# Substitutions in an antibody against a Bacteroidales HTH crp-type protein

The target was an HTH crp-type domain-containing protein from Bacteroidales.

Target sequence: METRGIITIEGKAVVLPDAEVWMTTGEIASLFYVRGVTVEATIRKLRKDGIADGGSCRRIQLQEAKGYTEIYGMETVIALSFRFDTGQAALFRKWLARTVAHSKKEPTVLFLHHPHGAYC

Starting antibody Fv, numbered sequentially along each chain: VH: EVQLVQSGAEVKKPGESLKISCKGSGYSITTSAIGWVRQMPGKGLEWMGYILLYQSIIRYSEKFKVQVTISADKSISTAYLQWSSLKASDTAMYYCARLKGEFDPKSAFDVWGQGTLVTVSS VL: DIVMTQTPLSLSVTPGQPASISCRSSQSLQELEDSSALHWYLQKPGQSPQLLIYEASKRASGVPDRFSGSGSGTDFTLKISRVEAEDVGVYYCMQSLKLPFTFGQGTKVEIK

The predicted pose of the binder on its target:
Amino acid sequence: METRGIITIEGKAVVLPDAEVWMTTGEIASLFYVRGVTVEATIRKLRKDGIADGGSCRRIQLQEAKGYTEIYGMETVIALSFRFDTGQAALFRKWLARTVAHSKKEPTVLFLHHPHGAYC
Amino acid sequence: EVQLVQSGAEVKKPGESLKISCKGSGYSITTSAIGWVRQMPGKGLEWMGYILLYQSIIRYSEKFKVQVTISADKSISTAYLQWSSLKASDTAMYYCARLKGEFDPKSAFDVWGQGTLVTVSS
Amino acid sequence: DIVMTQTPLSLSVTPGQPASISCRSSQSLQELEDSSALHWYLQKPGQSPQLLIYEASKRASGVPDRFSGSGSGTDFTLKISRVEAEDVGVYYCMQSLKLPFTFGQGTKVEIK
């Protein structure tokens, strides 16, 4: 299993991992300081409303889990950050806005990995 | 069978240090939060704080923040509750408990340790 | 802090009769999802607490169906349809919506 990136907030700073971001609902709940059931419900609502698609979700087998665990990419994590009114979600949104505002890179086509696993 | 096994009862004098442990048995505690709950003699339950072992995030109730230290050793699936200087008012039963759900920072306590009785007296 | 208030604080019940315990929170225990962050525990004499009901109404594994939970928002109820001798102990509600997590005062249930 390849290492996956998990975003954290340390103090008031967003820590972006070196690896591609893929996070479970629990990891997202910890990031934004909300309940796991709230993350799950919000993801279901985003899918129902057509805002999130299966391309931003993968299934992997975690060492300690039975069966597959759903993990979510950066697009979903960003979308969720706008649904929560916690201080950590606000810190994340502020960091995101500053990061985007200061980008000097050429536009890059994002190539989504199609991992060997079930569509969510 | 999933269990949390706590260290044994302690009898201490005021001013002494103490570190009590909570070890996961039948599972690794690294995917869950472990909380600490105090019960003073004849009283109800009080949440002291918890540790999210995977992220090493520690949160305290303000009442306990300066009184205790919560820590863990992931390599042996063990969480700790520690006092640098015990007081007679620290006499209580101390429970560790696991939050339901993997990596979830806010849920129910679904597995409880057997408790560690700490007695602090002259 | 969210204050949790249980009533009654003590309850004496004839075996086979129903019992009902109320828990009220100082603020709503719901976020943007369907379930309330309200849980019920039983502490039998000389034992650790055990989870009975989570998310207001879901029974924990191994809990008999004579235990049921209901309520939403700020008002919650635990019911025991027919109290048995093994149900003696102290019942606590707890909220897990906001830190610090807080418990009600406890309700001692005894057999007459």
């Amino acid at each position: 299993m390849e290492t996956r990136g998990i975003i954290t907030i340390e103090g008031k700073a967003v820590v972006l991992p070196d690896a591609e971001v893929w996070m479970t609902t629990g990891e997202i709940a910890s990031l934004f300081y909300v309940r796991g059931v709230t993350v799950e419900a919000t993801i279901r609502k985003l899918r129902k409303d057509g805002i999130a698609d299966g391309g931003s979700c993968r299934r992997i087998q975690l060492q300690e889990a039975k069966g597959y665990t759903e993990i979510y990419g950066m697009e979903t994590v960003i979308a969720l950050s706008f649904r929560f009114d916690t201080g950590q979600a606000a810190l994340f949104r502020k960091w995101l806005a500053r990061t985007v505002a200061h980008s000097k890179k050429e536009p890059t086509v994002l190539f989504l990995h199609h991992p060997h696993g079930a569509y969510c | 069978e999933v269990q949390l096994v706590q260290s044994g009862a302690e009898v201490k004098k005021p001013g002494e240090s103490l570190k009590i442990s909570c070890k996961g048995s039948g599972y690794s505690i690294t995917t869950s939060a472990i909380g600490w709950v105090r019960q003073m003699p004849g009283k109800g339950l009080e949440w002291m704080g918890y540790i999210l072992l995977y992220q090493s995030i520690i949160r305290y109730s303000e009442k306990f923040k300066v009184q205790v230290t919560i820590s863990a050793d992931k390599s042996i699936s063990t969480a700790y509750l520690q006092w640098s200087s015990l007081k007679a008012s620290d006499t209580a039963m101390y429970y560790c408990a696991r939050l339901k759900g993997e990596f979830d920072p806010k849920s129910a306590f679904d597995v409880w340790g057997q408790g560690t009785l700490v007695t602090v007296s002259s | 802090d969210i204050v949790m208030t249980q009533t009654p604080l003590s309850l004496s019940v004839t075996p086979g009769q129903p019992a009902s315990i109320s828990c009220r929170s100082s603020q709503s225990l719901q976020e943007l999802e369907d379930s309330s962050a309200l849980h019920w525990y039983l502490q039998k004499p000389g034992q650790s607490p055990q989870l009975l009901i989570y998310e207001a109404s879901k029974r924990a594994s191994g809990v008999p169906d004579r235990f049921s939970g209901s309520g939403s928002g700020t008002d919650f109820t635990l019911k025991i349809s027919r109290v048995e001798a093994e149900d003696v102990g102290v019942y606590y509600c707890m909220q897990s919506l906001k830190l610090p997590f807080t418990f009600g005062q406890g309700t001692k249930v005894e057999i007459k």

All structures and binding outcomes here were predicted by computation, not measured.

## The heavy-chain loops

The first mutant carried heavy-chain K106L in CDR-H3, where the lysine had lain against target Y33 and R35 and hydrogen-bonded to the backbone of that tyrosine. Predicted affinity rose, and this mutant became the template, the design on which further substitutions were made. The leucine gave up the hydrogen bond and rested on target V34 and R35. Removing a positive charge beside the arginine, while keeping nonpolar contact, probably outweighed that loss.

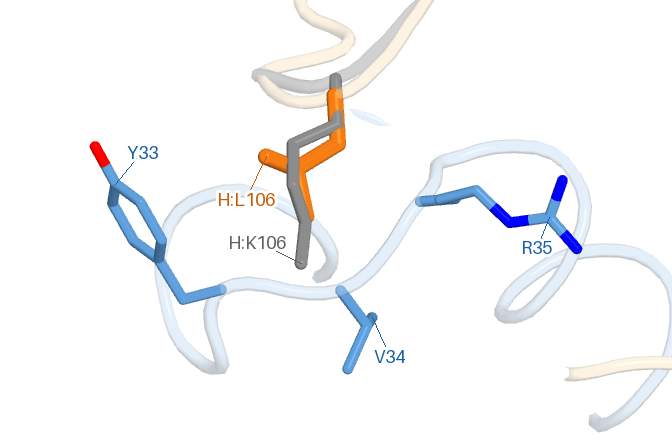
Heavy-chain K106L, with the old side chain in gray, the new one in orange, and target Y33, V34 and R35 in blue. Each close-up shows one of several predicted models, with close polar atoms joined by dashes; the description keeps to bonds found in a majority of the models.

In CDR-H2, heavy-chain Y54F removed the hydroxyl from a tyrosine that hydrogen-bonded to target R4 and touched I6 and E27. Predicted affinity was about the same, so the template was kept. The phenylalanine retained only the contact with target I6, suggesting that the other interactions had contributed little.

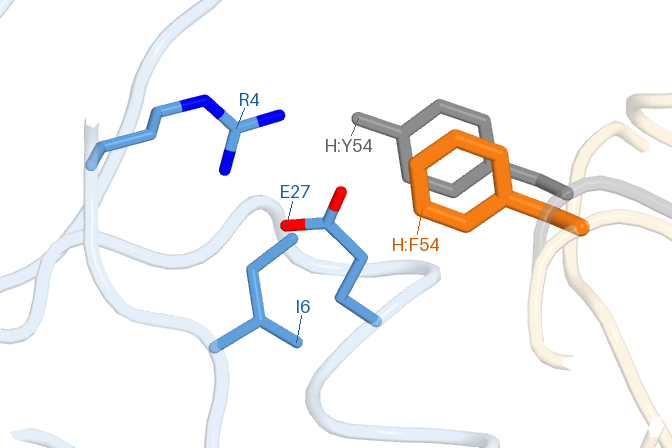
Heavy-chain Y54F with target R4, I6 and E27.

Heavy-chain A33Y, in CDR-H1, replaced an alanine that had no consistent contact with the target. This mutant was expected to be a much stronger binder and became the template. The tyrosine hydrogen-bonded to target S30, while heavy-chain Q55 lost its own bond to that serine. The long, rigid side chain probably bridged a gap that alanine could not, giving the serine a better-placed partner.

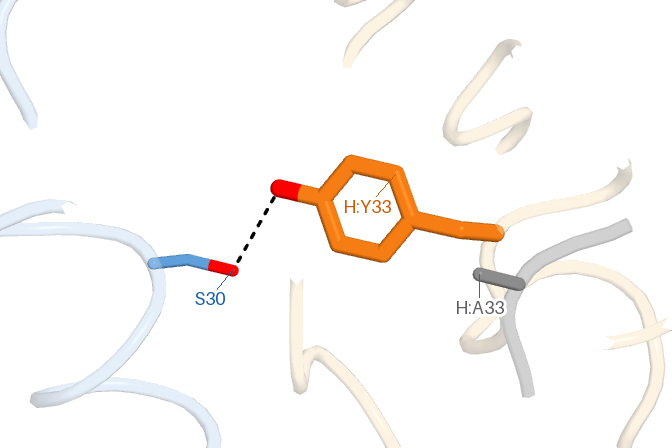
Heavy-chain A33Y with target S30.

## Light-chain CDR-L1 and the heavy-chain aromatics

Light-chain E31K reversed the charge of a CDR-L1 glutamate that formed a salt bridge with target R35 and both touched and hydrogen-bonded to T38. Predicted affinity fell sharply, and the substitution was dropped. The mutant could not be placed reliably on the target, but a likely cause was that attraction to the arginine had turned into repulsion.

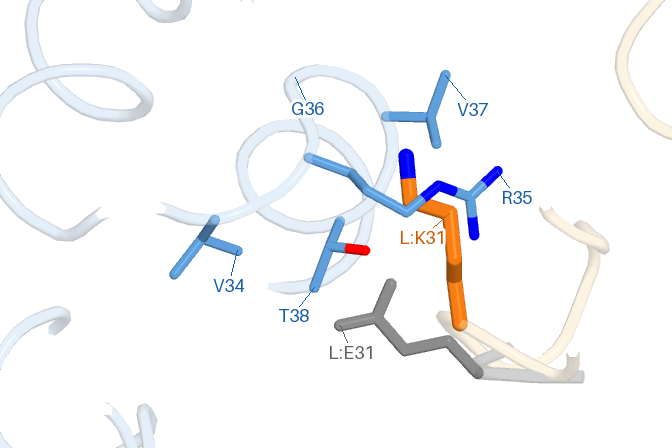
Light-chain E31K, overlaid on the template's pose, with target V34, R35, G36, V37 and T38.

Heavy-chain F103Y added a hydroxyl to a CDR-H3 residue that lay against target G26, E27 and S30 and hydrogen-bonded to S30 through its backbone. Predicted affinity hardly moved, and the template stayed. The tyrosine kept the backbone bond and the packing on target G26 and E27, which may explain the tolerance. A new contact between heavy-chain Y27 and target E64 brought no evident benefit.

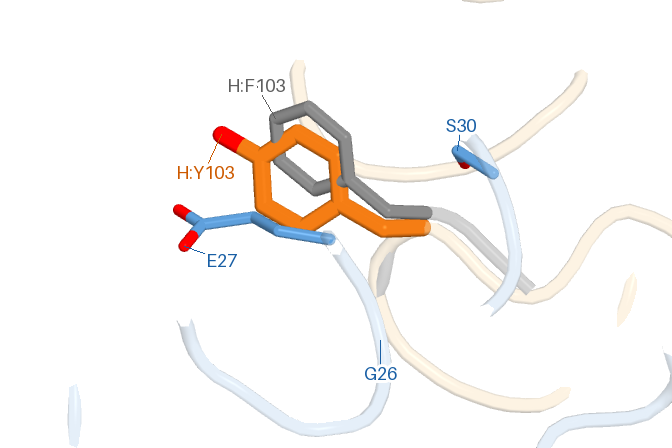
Heavy-chain F103Y with target G26, E27 and S30.

Heavy-chain Y54K put a lysine in place of the CDR-H2 tyrosine, which in this template no longer touched the target consistently. The substitution was expected to enhance affinity and was carried into the template. The lysine made no lasting contact either, so the contacts did not explain the gain.

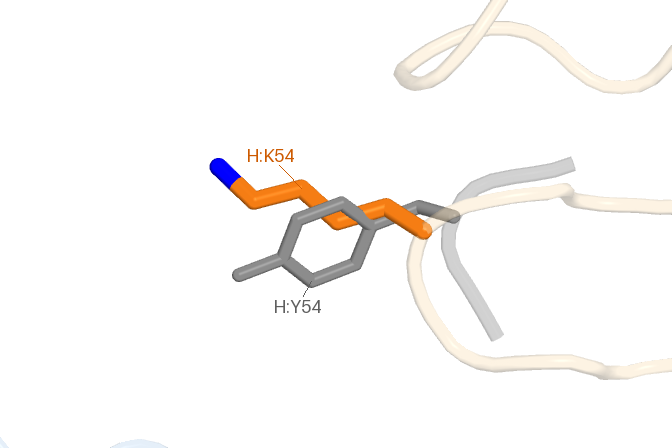
Heavy-chain Y54K, with no target residue near enough to be drawn.

## The light chain around target R35 and V37

Light-chain A37W exchanged a small CDR-L1 side chain, which sat against target R35, for a bulky aromatic one. The mutant was expected to be a far weaker binder and was set aside. Its modelled binding position was uncertain. Most likely, the space beside the arginine could hold a methyl group but not an indole ring.

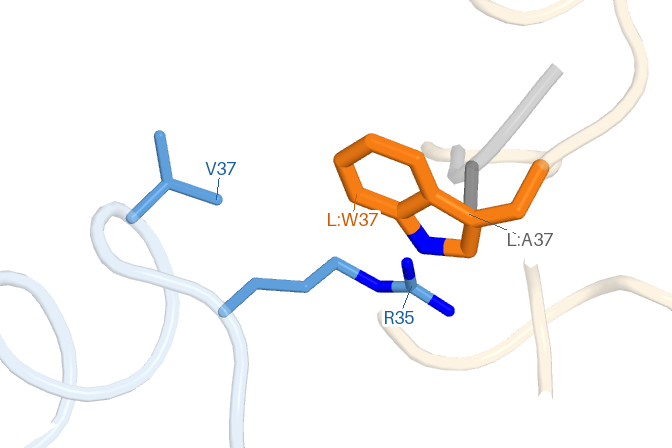
Light-chain A37W with target R35 and V37.

In CDR-L2, light-chain E55Y replaced a glutamate that only grazed target R35 and V37. Predicted affinity fell steeply, leaving the template unchanged. The tyrosine actually made fuller contact with both target residues. The glutamate may have mattered for its negative charge, which could attract the arginine without close packing.

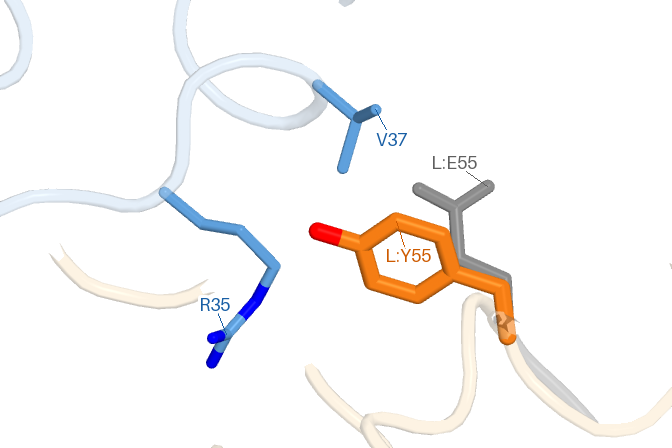
Light-chain E55Y with target R35 and V37.

Light-chain E55M swapped the same glutamate, at the fringe of target R35 and V37, for a flexible, nonpolar side chain. This was expected to reduce affinity, though less than tyrosine had, and was not kept. The methionine leaned on target V37. Both neutral replacements pointed to a role for the charge, with the stiff ring perhaps carrying an extra cost.

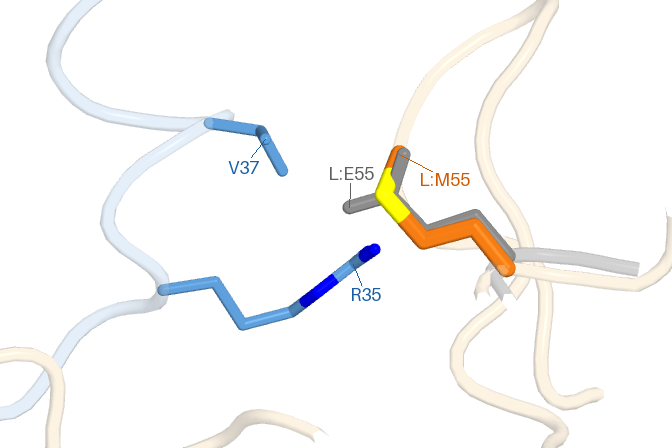
Light-chain E55M with target R35 and V37.

## The heavy chain around target S30

Heavy-chain F103Y was made again, now in the template containing heavy-chain K54, where the phenylalanine covered target G26 and E27 and its backbone bonded to S30. Predicted affinity was essentially unchanged, and the phenylalanine stayed. Tyrosine reproduced these interactions, so the ring and backbone appeared to do the work without help from the hydroxyl.

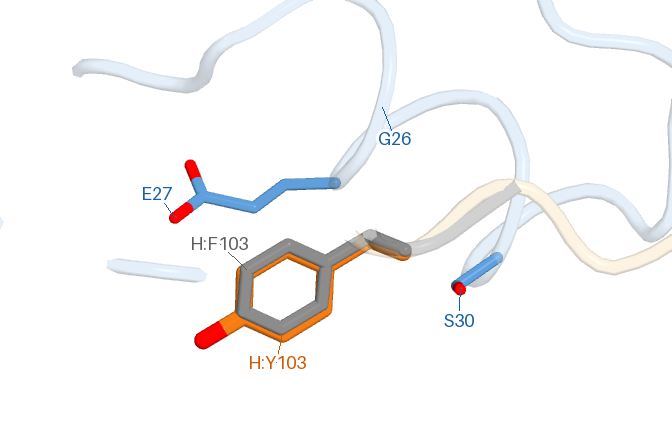
Heavy-chain F103Y beside target G26, E27 and S30.

Heavy-chain Y33A restored the starting alanine in place of the tyrosine that hydrogen-bonded to target S30. The mutant was expected to be a much weaker binder, so the template retained tyrosine. No dependable model of the complex emerged, but the result mirrored that of A33Y and supported the value of reaching the serine from CDR-H1.

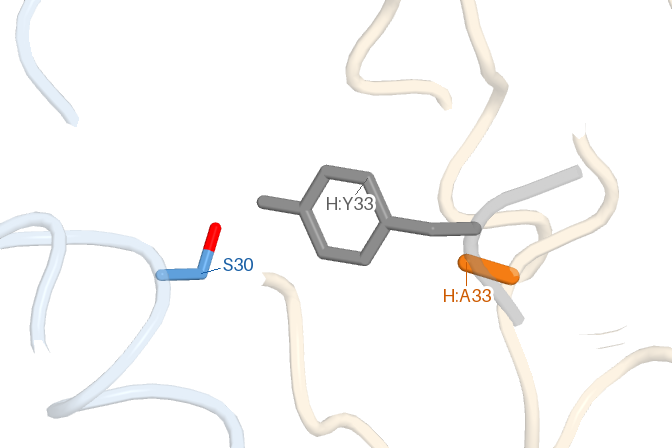
Heavy-chain Y33A with target S30.

## Both chains along the target's Y33 to R35 loop

Light-chain L97W enlarged a CDR-L3 leucine that made only glancing contact with target R35. Predicted affinity fell, and the substitution was discarded. The tryptophan did settle against the arginine, so the contacts alone did not account for the loss. Its bulk may have disturbed the arginine's fit with other light-chain residues.

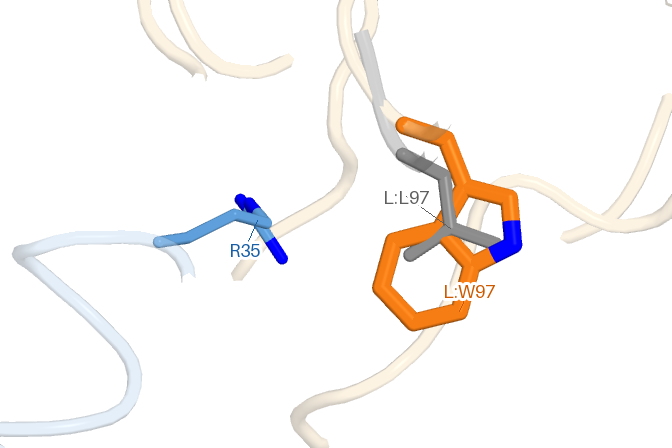
Light-chain L97W with target R35.

Light-chain A37Q introduced a longer, polar side chain where alanine met target R35. It was expected to reduce affinity greatly, and the template was retained. As with tryptophan here, the antibody had no well-defined placement on the target. Similar losses from such different side chains suggested that size was the problem.

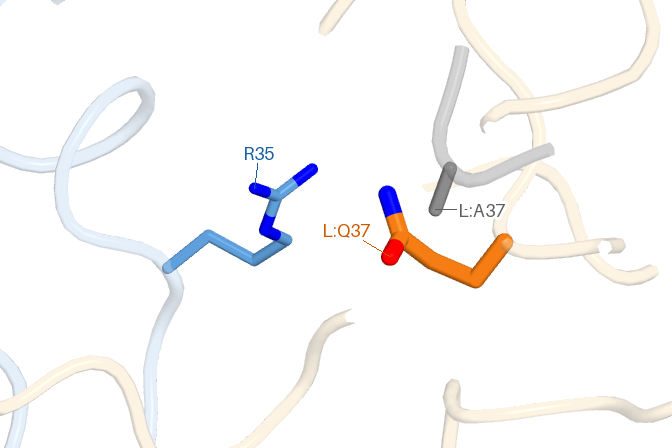
Light-chain A37Q with target R35.

Heavy-chain L106K returned lysine to CDR-H3, where the leucine now touched target Y33, V34 and R35. Predicted affinity fell, so the leucine remained. The lysine regained its hydrogen bond to the backbone of target Y33 and lay against Y33 and R35, but not V34. That bond apparently could not make up for less nonpolar contact and a positive charge near the arginine.

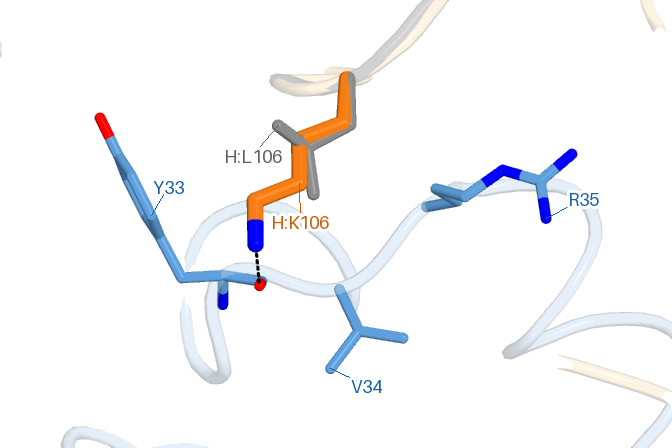
Heavy-chain L106K with target Y33, V34 and R35.

Heavy-chain R59M replaced a CDR-H2 arginine that rested on target Y33. The mutant was expected to be a far weaker binder and was not adopted. Methionine still touched that tyrosine, but light-chain L32 lost contact with target V37 and A41, while light-chain E33 picked up A41. These distant changes hinted that the arginine had helped set the antibody's orientation.

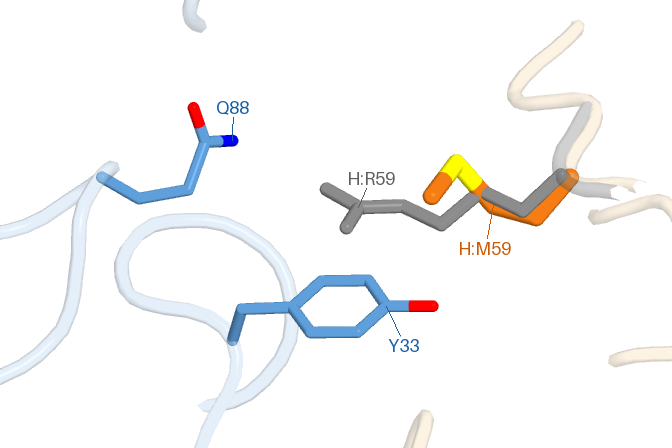
Heavy-chain R59M with target Y33 and Q88.

## The whole interface

The best design of the series combined heavy-chain A33Y, Y54K and K106L, and was expected to be a much stronger binder than the starting antibody.

Its sequence: VH: EVQLVQSGAEVKKPGESLKISCKGSGYSITTSYIGWVRQMPGKGLEWMGYILLKQSIIRYSEKFKVQVTISADKSISTAYLQWSSLKASDTAMYYCARLKGEFDPLSAFDVWGQGTLVTVSS VL: DIVMTQTPLSLSVTPGQPASISCRSSQSLQELEDSSALHWYLQKPGQSPQLLIYEASKRASGVPDRFSGSGSGTDFTLKISRVEAEDVGVYYCMQSLKLPFTFGQGTKVEIK

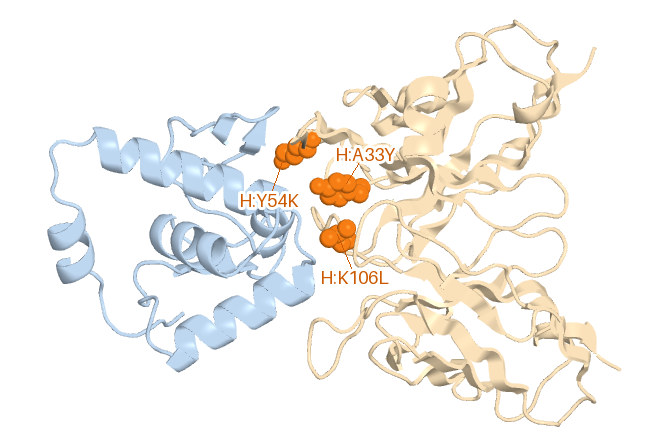
The final complex, with the target in pale blue, the antibody in pale orange and the side chains that differ from the start as orange spheres.

On the heavy chain, the predictions favored tyrosine at position 33 to reach target S30, leucine at 106 against the target's Y33 to R35 loop, and arginine at 59 beside target Y33. Either phenylalanine or tyrosine served at 103, over target G26 and E27. Lysine was preferred at 54, for no clear structural reason.

On the light chain, they favored an acidic, uncrowded setting for target R35, with glutamates at 31 and 55, a small alanine at 37, and leucine over tryptophan at 97. The changes to avoid were placing positive charge beside that arginine, removing the nearby acids and adding bulk around it, even where a larger side chain made more contact.